The nanobody covered a patch on a bacterial cytidine deaminase made up of one face of the N-terminal helix and the loops and strands beside it.

Target sequence: MTDADLYAEALSAAEGAYAPYSNYRVGAVVVAEDGRRFTGANVENAAYPSTLCAEAVAIGSAVAAGARVIDTVAVACLDDDSCMPCGNCRQMMVEFEVKRVVAGAGPGAVRSIPFEEVLPDSFGPDHL

Starting nanobody: EVQLVESGGGLVQAGGSLRLSCVASGIDVDTKVLAWYRQPPGNERDWVATIFRELLLYADSVKGRFTVSRDNAKNTLYLQMNSLEPEDTATYYCWDYRNRIWGQGTLVTVSS

In silico complex, binder last:
């Protein structure tokens, strides 16, 4: 499994997005610690705070299947080659100990970012 | 119904070239995330390349030697394979991520 293949799967997941308000379609792939993969795409809502981001959908599917530690989250946008997770999704990643994020790095390029670089000095369960 | 039909495989000597085709029906190749995979004898399928609009992604093992392209008028995906090596011997498949559809595959044998 390569990072480019994960990115391509996330990109394809974005085809399933419901994004009539922004037209910004995002897909995500979550790789659990045991190697299982779960996909998600954003689900927009007319009441914008009720929108589900692609990463949340993918994480939710993984957790519902019993995952508690997630190795990798790949995120891709059909409409932008450099999108990154929003702050809310970065906080969700802390909860499940995500180790790295795979994202686009410009035309034809993919990069892996250690999670501590995505959300440094994060608030997590060990602060409670 | 979505179908993908690969062709163009054959026997070629090391250093040679081949061009594979994947004719699609039921989808438009210009609007979907499509890929080439290959399955070496006795092994799992390996990712080769992905195309979506202007985005092209390649496995490290094929960068600089293989090129993916498409012809929207013929609704066909291509894989141009240059500088072939015996390690490139495999059955090559095209793949539609969204519909989870494989073609039947086309065999490429690279002799040393």
């Amino acid at each position: 499994m390569t990072d480019a293949d994960l990115y391509a799967e996330a990109l394809s997941a974005a085809e399933g997005a419901y994004a009539p308000y922004s037209n910004y379609r995002v897909g995500a792939v979550v790789v659990a610690e045991d190697g299982r993969r779960f996909t998600g795409a954003n689900v927009e809502n007319a009441a914008y705070p009720s929108t589900l981001c692609a990463e949340a959908v993918a994480i939710g599917s993984a957790v519902a299947a019993g995952a508690r530690v997630i190795d990798t989250v790949a995120v891709a946008c059909l409409d932008d080659d450099s999108c990154m997770p929003c702050g809310n999704c970065r906080q969700m990643m802390v909860e499940f100990e995500v180790k790295r994020v795979v994202a686009g790095a410009g035309p034809g390029a993919v990069r892996s970012i250690p999670f501590e670089e995505v959300l440094p000095d994060s608030f997590g369960p060990d602060h409670l | 119904e979505v179908q993908l039909v690969e062709s163009g495989g054959g026997l070629v000597q090391a250093g040679g070239s081949l061009r594979l085709s994947c004719v699609a029906s039921g989808i438009d190749v210009d609007t979907k995330v499509l890929a080439w995979y290959r399955q070496p004898p006795g092994n799992e399928r390996d990712w080769v390349a992905t195309i979506f609009r202007e985005l092209l992604l390649y496995a490290d093992s094929v960068k600089g030697r293989f090129t993916v392209s498409r012809d929207n008028a013929k609704n066909t995906l291509y894989l141009q394979m240059n500088s072939l090596e015996p390690e490139d011997t495999a059955t090559y498949y095209c793949w539609d991520y969204r519909n989870r559809i494989w073609g039947q595959g086309t065999l490429v044998t690279v002799s040393s």

All structures and outcomes here were computed, with each effect inferred by comparing predicted interfaces, and none was measured. Numbering runs sequentially along each chain. Mutations always refer to the nanobody, and each variant was made from the template, the best design up to that point. The starting template had no reliable binding position, so its contacts were unknown.

The first variant was Phe52Gly + Leu56Phe + Leu57Glu + Arg98Trp, spanning CDR2 and CDR3. It came out behind in the prediction. Neither design docked convincingly, which left no contacts to explain the difference.

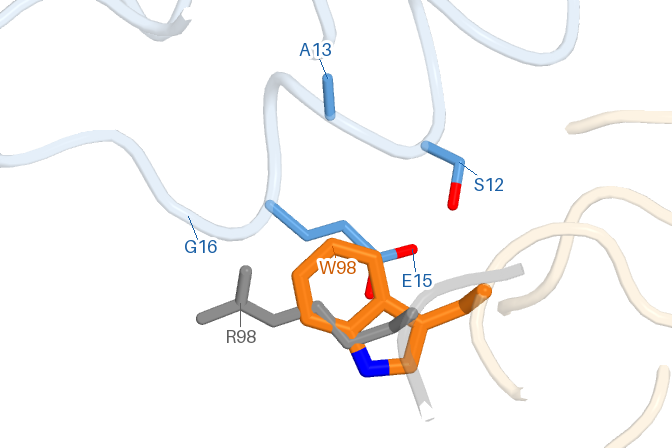
Arg98Trp near target Ser12 and Glu15, with the old side chain gray, the new one orange and target residues blue. The close-ups each come from a single predicted structure, whose polar contacts are dashed; only those that persist from model to model count as bonds in the text.

Tyr97Asn replaced an aromatic CDR3 residue, which had no known partner, with a small amide. Computed binding was essentially unchanged, and the nanobody's position remained uncertain.

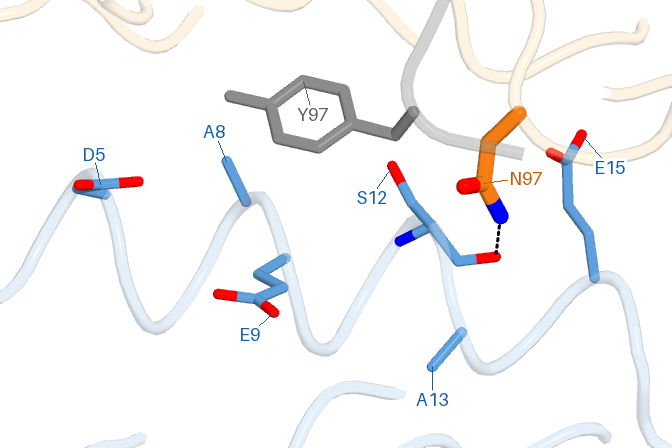
Tyr97Asn near target Ala8, Ser12 and Glu15.

Tyr97Pro put a proline at the same position. This was predicted to be helpful, and it became the template. A defined complex appeared, with Pro97 resting against target Ser12. Since asparagine had done nothing, removing tyrosine was probably not enough; proline may have stiffened the loop while offering a compact surface to the helix.

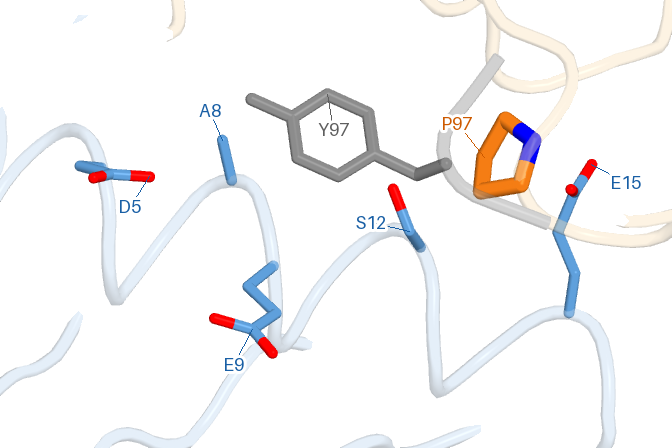
Tyr97Pro near target Ala8, Ser12 and Glu15.

Arg53Val removed a CDR2 positive charge that lay close to another, target Arg25. Computed binding fell sharply, and the complex was no longer well defined. Any relief from repulsion seemed to be outweighed by the loss of a long, polar side chain.

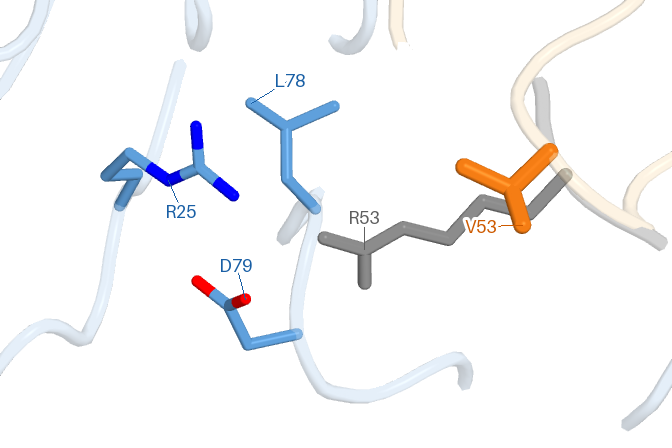
Arg53Val, overlaid on the template's pose, near target Arg25, Leu78 and Asp79.

Lys32Tyr + Val33Ala + Leu55Arg changed residues facing the helix. In CDR1, Lys32 grazed target Glu15, while Val33 lay against target Ser12 and Glu15 and hydrogen-bonded to the latter through backbone. Leu55 in CDR2 contacted target Leu11. The result was a large predicted loss, with no dependable docking. A smaller residue at 33 or a charge against leucine could each have contributed.

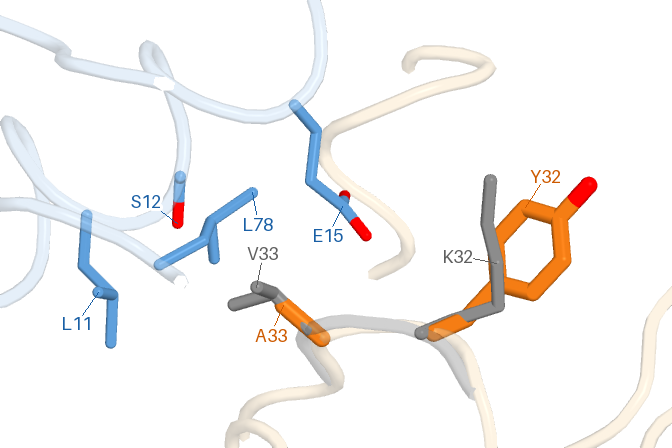
Val33Ala and Lys32Tyr, overlaid on the template's pose, near target Leu11, Ser12 and Glu15.

Val33Thr swapped a methyl group for a hydroxyl in the residue lying against target Ser12 and Glu15. It was expected to reduce affinity greatly, and the model could no longer place the nanobody. Threonine has nearly the shape of valine, so this spot apparently needed a nonpolar side chain.

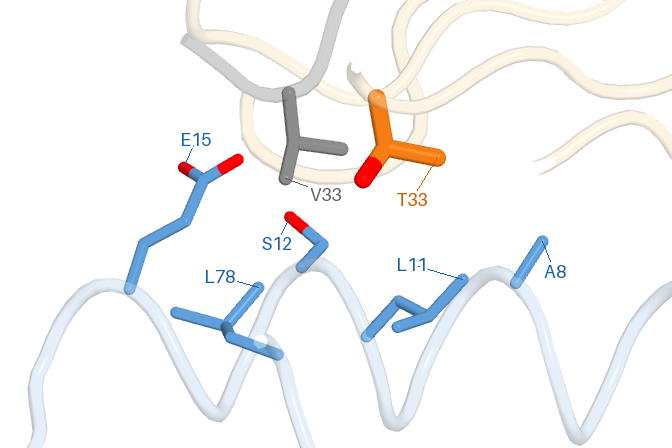
Val33Thr near target Leu11, Ser12 and Glu15.

Val33Leu + Thr50Glu + Leu57Trp + Tyr58Asn altered the same valine along with part of CDR2. Thr50 had brushed target Ala8 and Leu11, Leu57 had rested on target Tyr7, Ala8 and Gly108, and Tyr58 had just reached target Ala4. The variant came out far behind in the prediction and had no settled position. Extra bulk and a charge may have been too much for this largely nonpolar stretch.

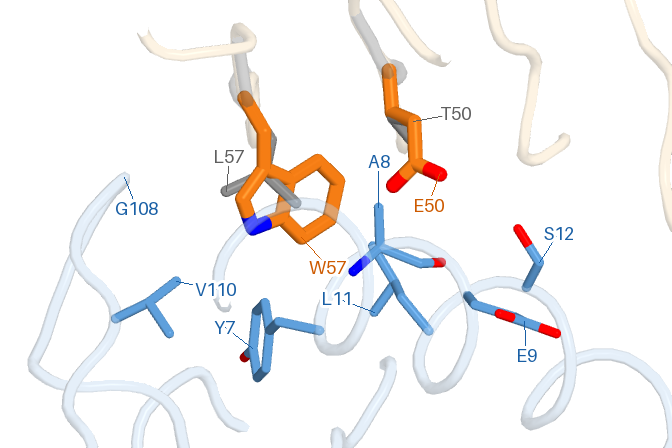
Leu57Trp and Thr50Glu, overlaid on the template's pose, near target Tyr7, Ala8, Leu11 and Gly108.

Lys32Arg kept the positive charge on a residue that only skimmed target Glu15. It brought a large predicted gain and was carried forward. Arg32 itself still made little contact, but its neighbors shifted. Binder Arg98 formed a salt bridge with target Glu15, and binder Asp96 no longer sat near that like charge. Binder Arg53 hydrogen-bonded to the backbone of target Leu78, and binder Val33 traded target Ser12 for Leu11. The benefit was probably indirect, through better seating of the loops.

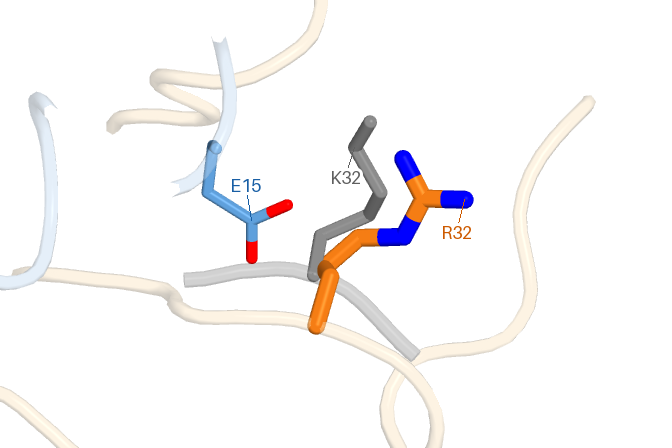
Lys32Arg beside target Glu15.

Thr50Pro + Phe52Asp + Leu56Phe fell within CDR2, where Thr50 grazed target Ala8, Phe52 leaned on target Leu78 and Leu56 had no consistent partner. The combination was predicted to be very harmful, and no credible complex remained. Aspartate is a poor partner for leucine, and proline could have distorted the binder's strand.

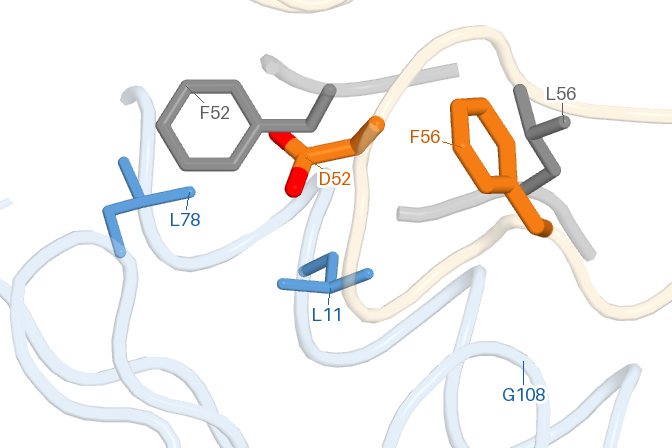
Phe52Asp and Leu56Phe, overlaid on the template's pose, near target Leu11, Leu78 and Gly108.

Phe52Leu replaced the ring on target Leu78 with a smaller hydrophobic group. Computed binding went down. Leu52 kept that contact, and binder Arg53 even lost its unfavorable proximity to target Arg25, so the contacts alone did not explain the drop. A broad ring may simply have covered the leucine better.

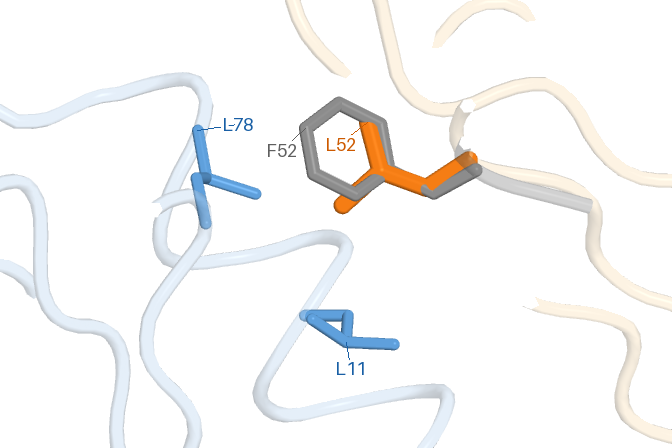
Phe52Leu near target Leu11 and Leu78.

Leu34Met + Phe52Tyr + Arg53Lys combined a CDR1 position without steady contacts and the pair facing target Leu78. Phe52 packed against that leucine, and Arg53 bonded to its backbone while sitting near target Arg25. The set was expected to enhance affinity and became the template. Tyr52 kept the packing and took over the backbone hydrogen bond. Lys53 only brushed target Leu78 and was clear of Arg25, while Met34 made no lasting contact. The added hydroxyl and the eased repulsion were both plausible causes.

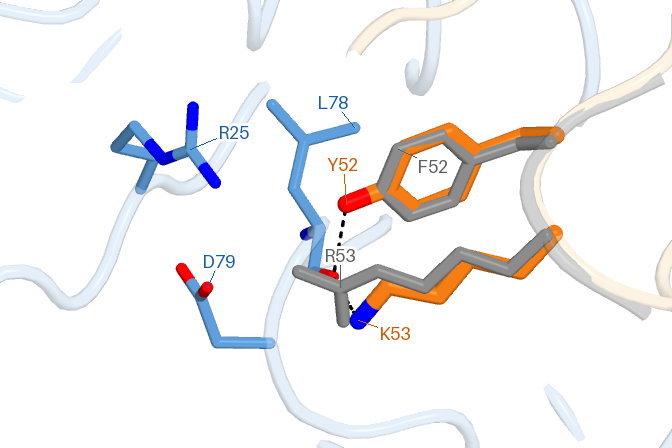
Phe52Tyr and Arg53Lys near target Arg25, Leu78 and Asp79.

In Thr31Asn + Leu56Arg + Leu57Met + Tyr58Ala, the first two positions had no regular partners, Leu57 lay on target Tyr7 and Ala8, and Tyr58 skimmed target Ala4. This variant came out ahead in the prediction and was adopted. Of the new residues, only Met57 touched the target steadily, at Tyr7. Binder Tyr52 moved its hydrogen bond from the backbone of target Leu78 to Asp79, and binder Lys53 formed a salt bridge with that aspartate. Binder Val33 and Leu55 eased off target Leu11. The new polar pairing may have outweighed the lost packing.

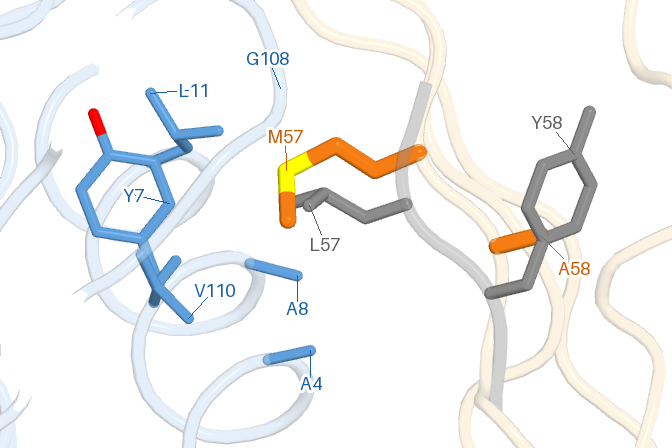
Leu57Met and Tyr58Ala near target Ala4, Tyr7 and Ala8.

Arg32Pro + Tyr52Leu + Met57Asp + Arg98Asn reached across all three loops. Arg32 had been grazing target Glu15 and Arg98 had formed a salt bridge with it. Tyr52 had engaged target Arg25, Leu78 and Asp79, and Met57 had covered target Tyr7. Computed binding dropped steeply, and the docking became unreliable. With so many interactions removed together, no single mutation could be blamed.

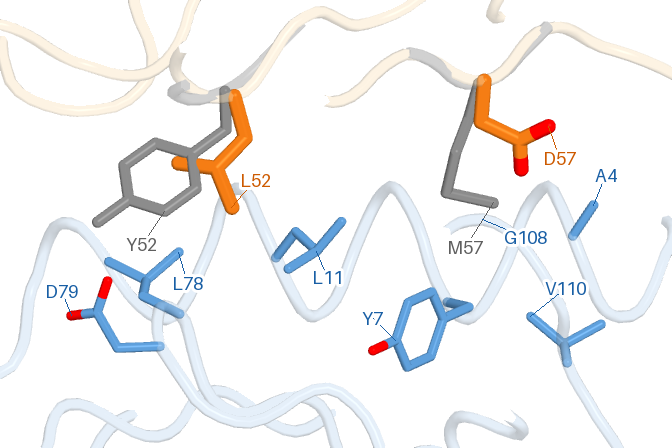
Tyr52Leu and Met57Asp, overlaid on the template's pose, near target Tyr7, Leu78 and Asp79.

Met57Leu restored the original residue where methionine touched target Tyr7. This was predicted to be harmful. Leu57 settled on target Ala8 instead. Binder Val33 regained target Leu11, binder Leu55 packed against target Gly108, and binder Tyr52 returned to the backbone of target Leu78. However, both the hydrogen bond and the salt bridge to target Asp79 disappeared. Flexible, unbranched methionine thus seemed to let CDR2 reach the aspartate, and probably accounted for part of the earlier gain.

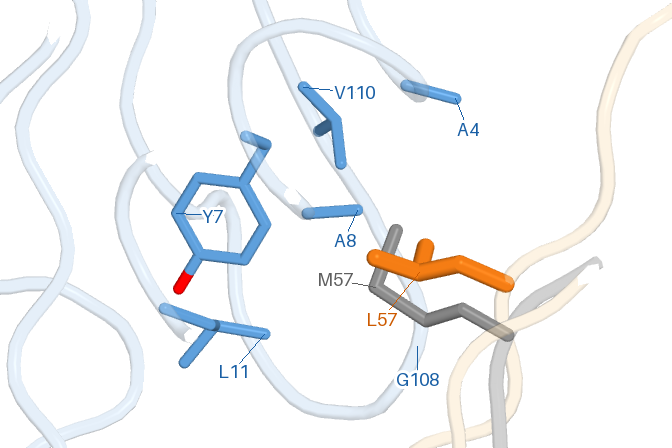
Met57Leu near target Tyr7, Ala8 and Leu11.

Val33Ala + Lys53Gly + Met57Ala + Pro97Tyr trimmed the side chains meeting target Glu15, Asp79 and Tyr7, respectively, and enlarged the one against target Ser12 and Glu15. A heavy predicted loss followed, with no trustworthy complex. Lost packing, the missing salt bridge and the return of tyrosine at 97 could all have played a part.

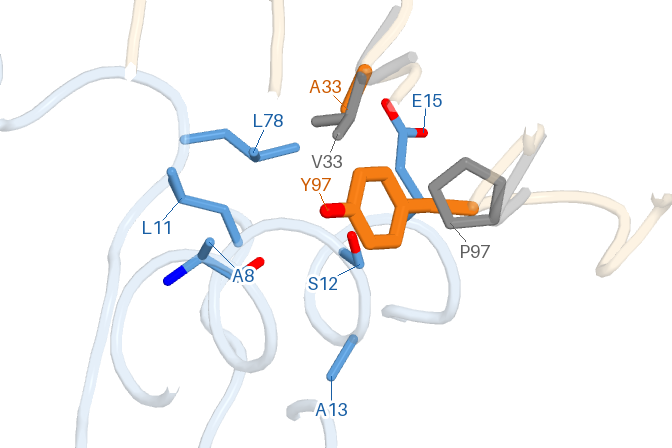
Pro97Tyr and Val33Ala, overlaid on the template's pose, near target Leu11, Ser12 and Glu15.

Tyr52Trp + Leu55Val + Pro97Arg + Arg98Leu changed the tyrosine at target Arg25, Leu78 and Asp79, and a leucine lightly touching target Leu11, Pro107 and Gly108. It also replaced the CDR3 pair at target Ser12 and Glu15. The variant was expected to reduce affinity severely and could not be placed with confidence. Arginine at 97 apparently could not make up for the loss of the proline, the salt bridge from 98 and the tyrosine hydroxyl.

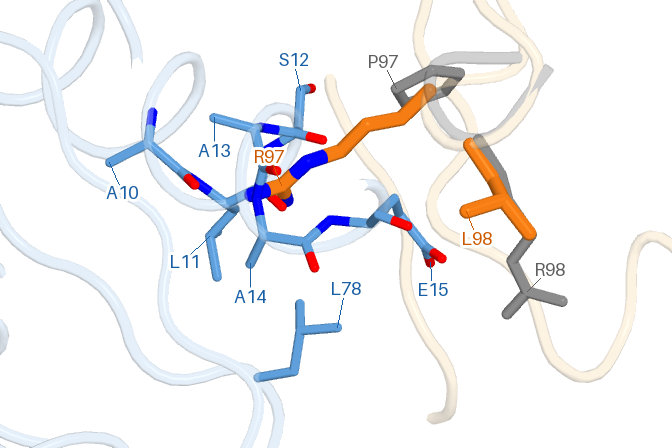
Pro97Arg and Arg98Leu, overlaid on the template's pose, near target Ser12 and Glu15.

Lys53Tyr put a neutral ring in place of the lysine paired with target Asp79. It came out far behind in the prediction, with no clear binding position. Together with the earlier valine result, this suggested that position 53 needed a long, positively charged side chain.

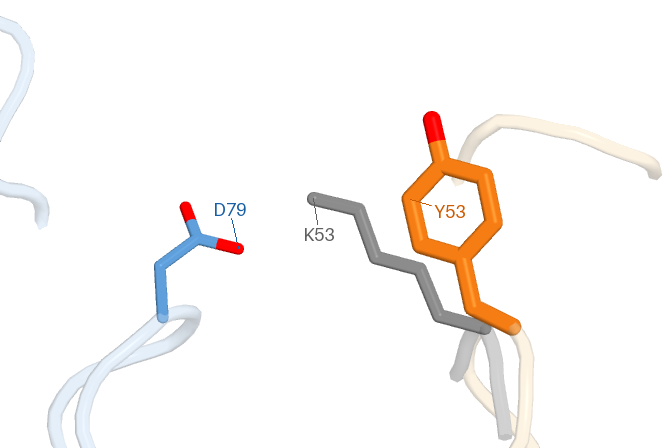
Lys53Tyr, overlaid on the template's pose, beside target Asp79.

The best design was the template produced by Thr31Asn + Leu56Arg + Leu57Met + Tyr58Ala, which also carried Tyr97Pro, Lys32Arg and Leu34Met + Phe52Tyr + Arg53Lys. It finished far ahead of the start in predicted binding, with a confidently modelled interface.

Final nanobody: EVQLVESGGGLVQAGGSLRLSCVASGIDVDNRVMAWYRQPPGNERDWVATIYKELRMAADSVKGRFTVSRDNAKNTLYLQMNSLEPEDTATYYCWDPRNRIWGQGTLVTVSS

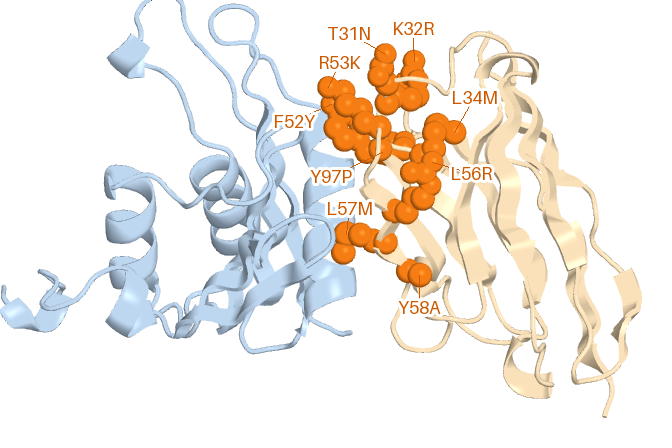
The whole final complex, with the target pale blue, the binder pale orange and side chains that differ from the start as orange spheres.

Along the target helix, the predictions favored compact nonpolar residues at binder positions 33 and 97, valine and proline, against target Ser12 and Glu15. Binder Arg98 paired with that glutamate despite lying near target Arg25, and arginine at 32 appeared to support the arrangement indirectly. Methionine at 57 suited target Tyr7, while framework Trp47, which was never varied, covered target Ala4, Asp5 and Ala8. Beside the helix, the predictions favored tyrosine at 52, packing on target Leu78 and hydrogen-bonding to Arg25 and Asp79, and lysine at 53 for a salt bridge to that aspartate. The clearest things to avoid were a polar residue at 33, a neutral one at 53, and leucine at 52 or 57. Variants that changed several contacting residues drastically at once consistently lost the predicted complex.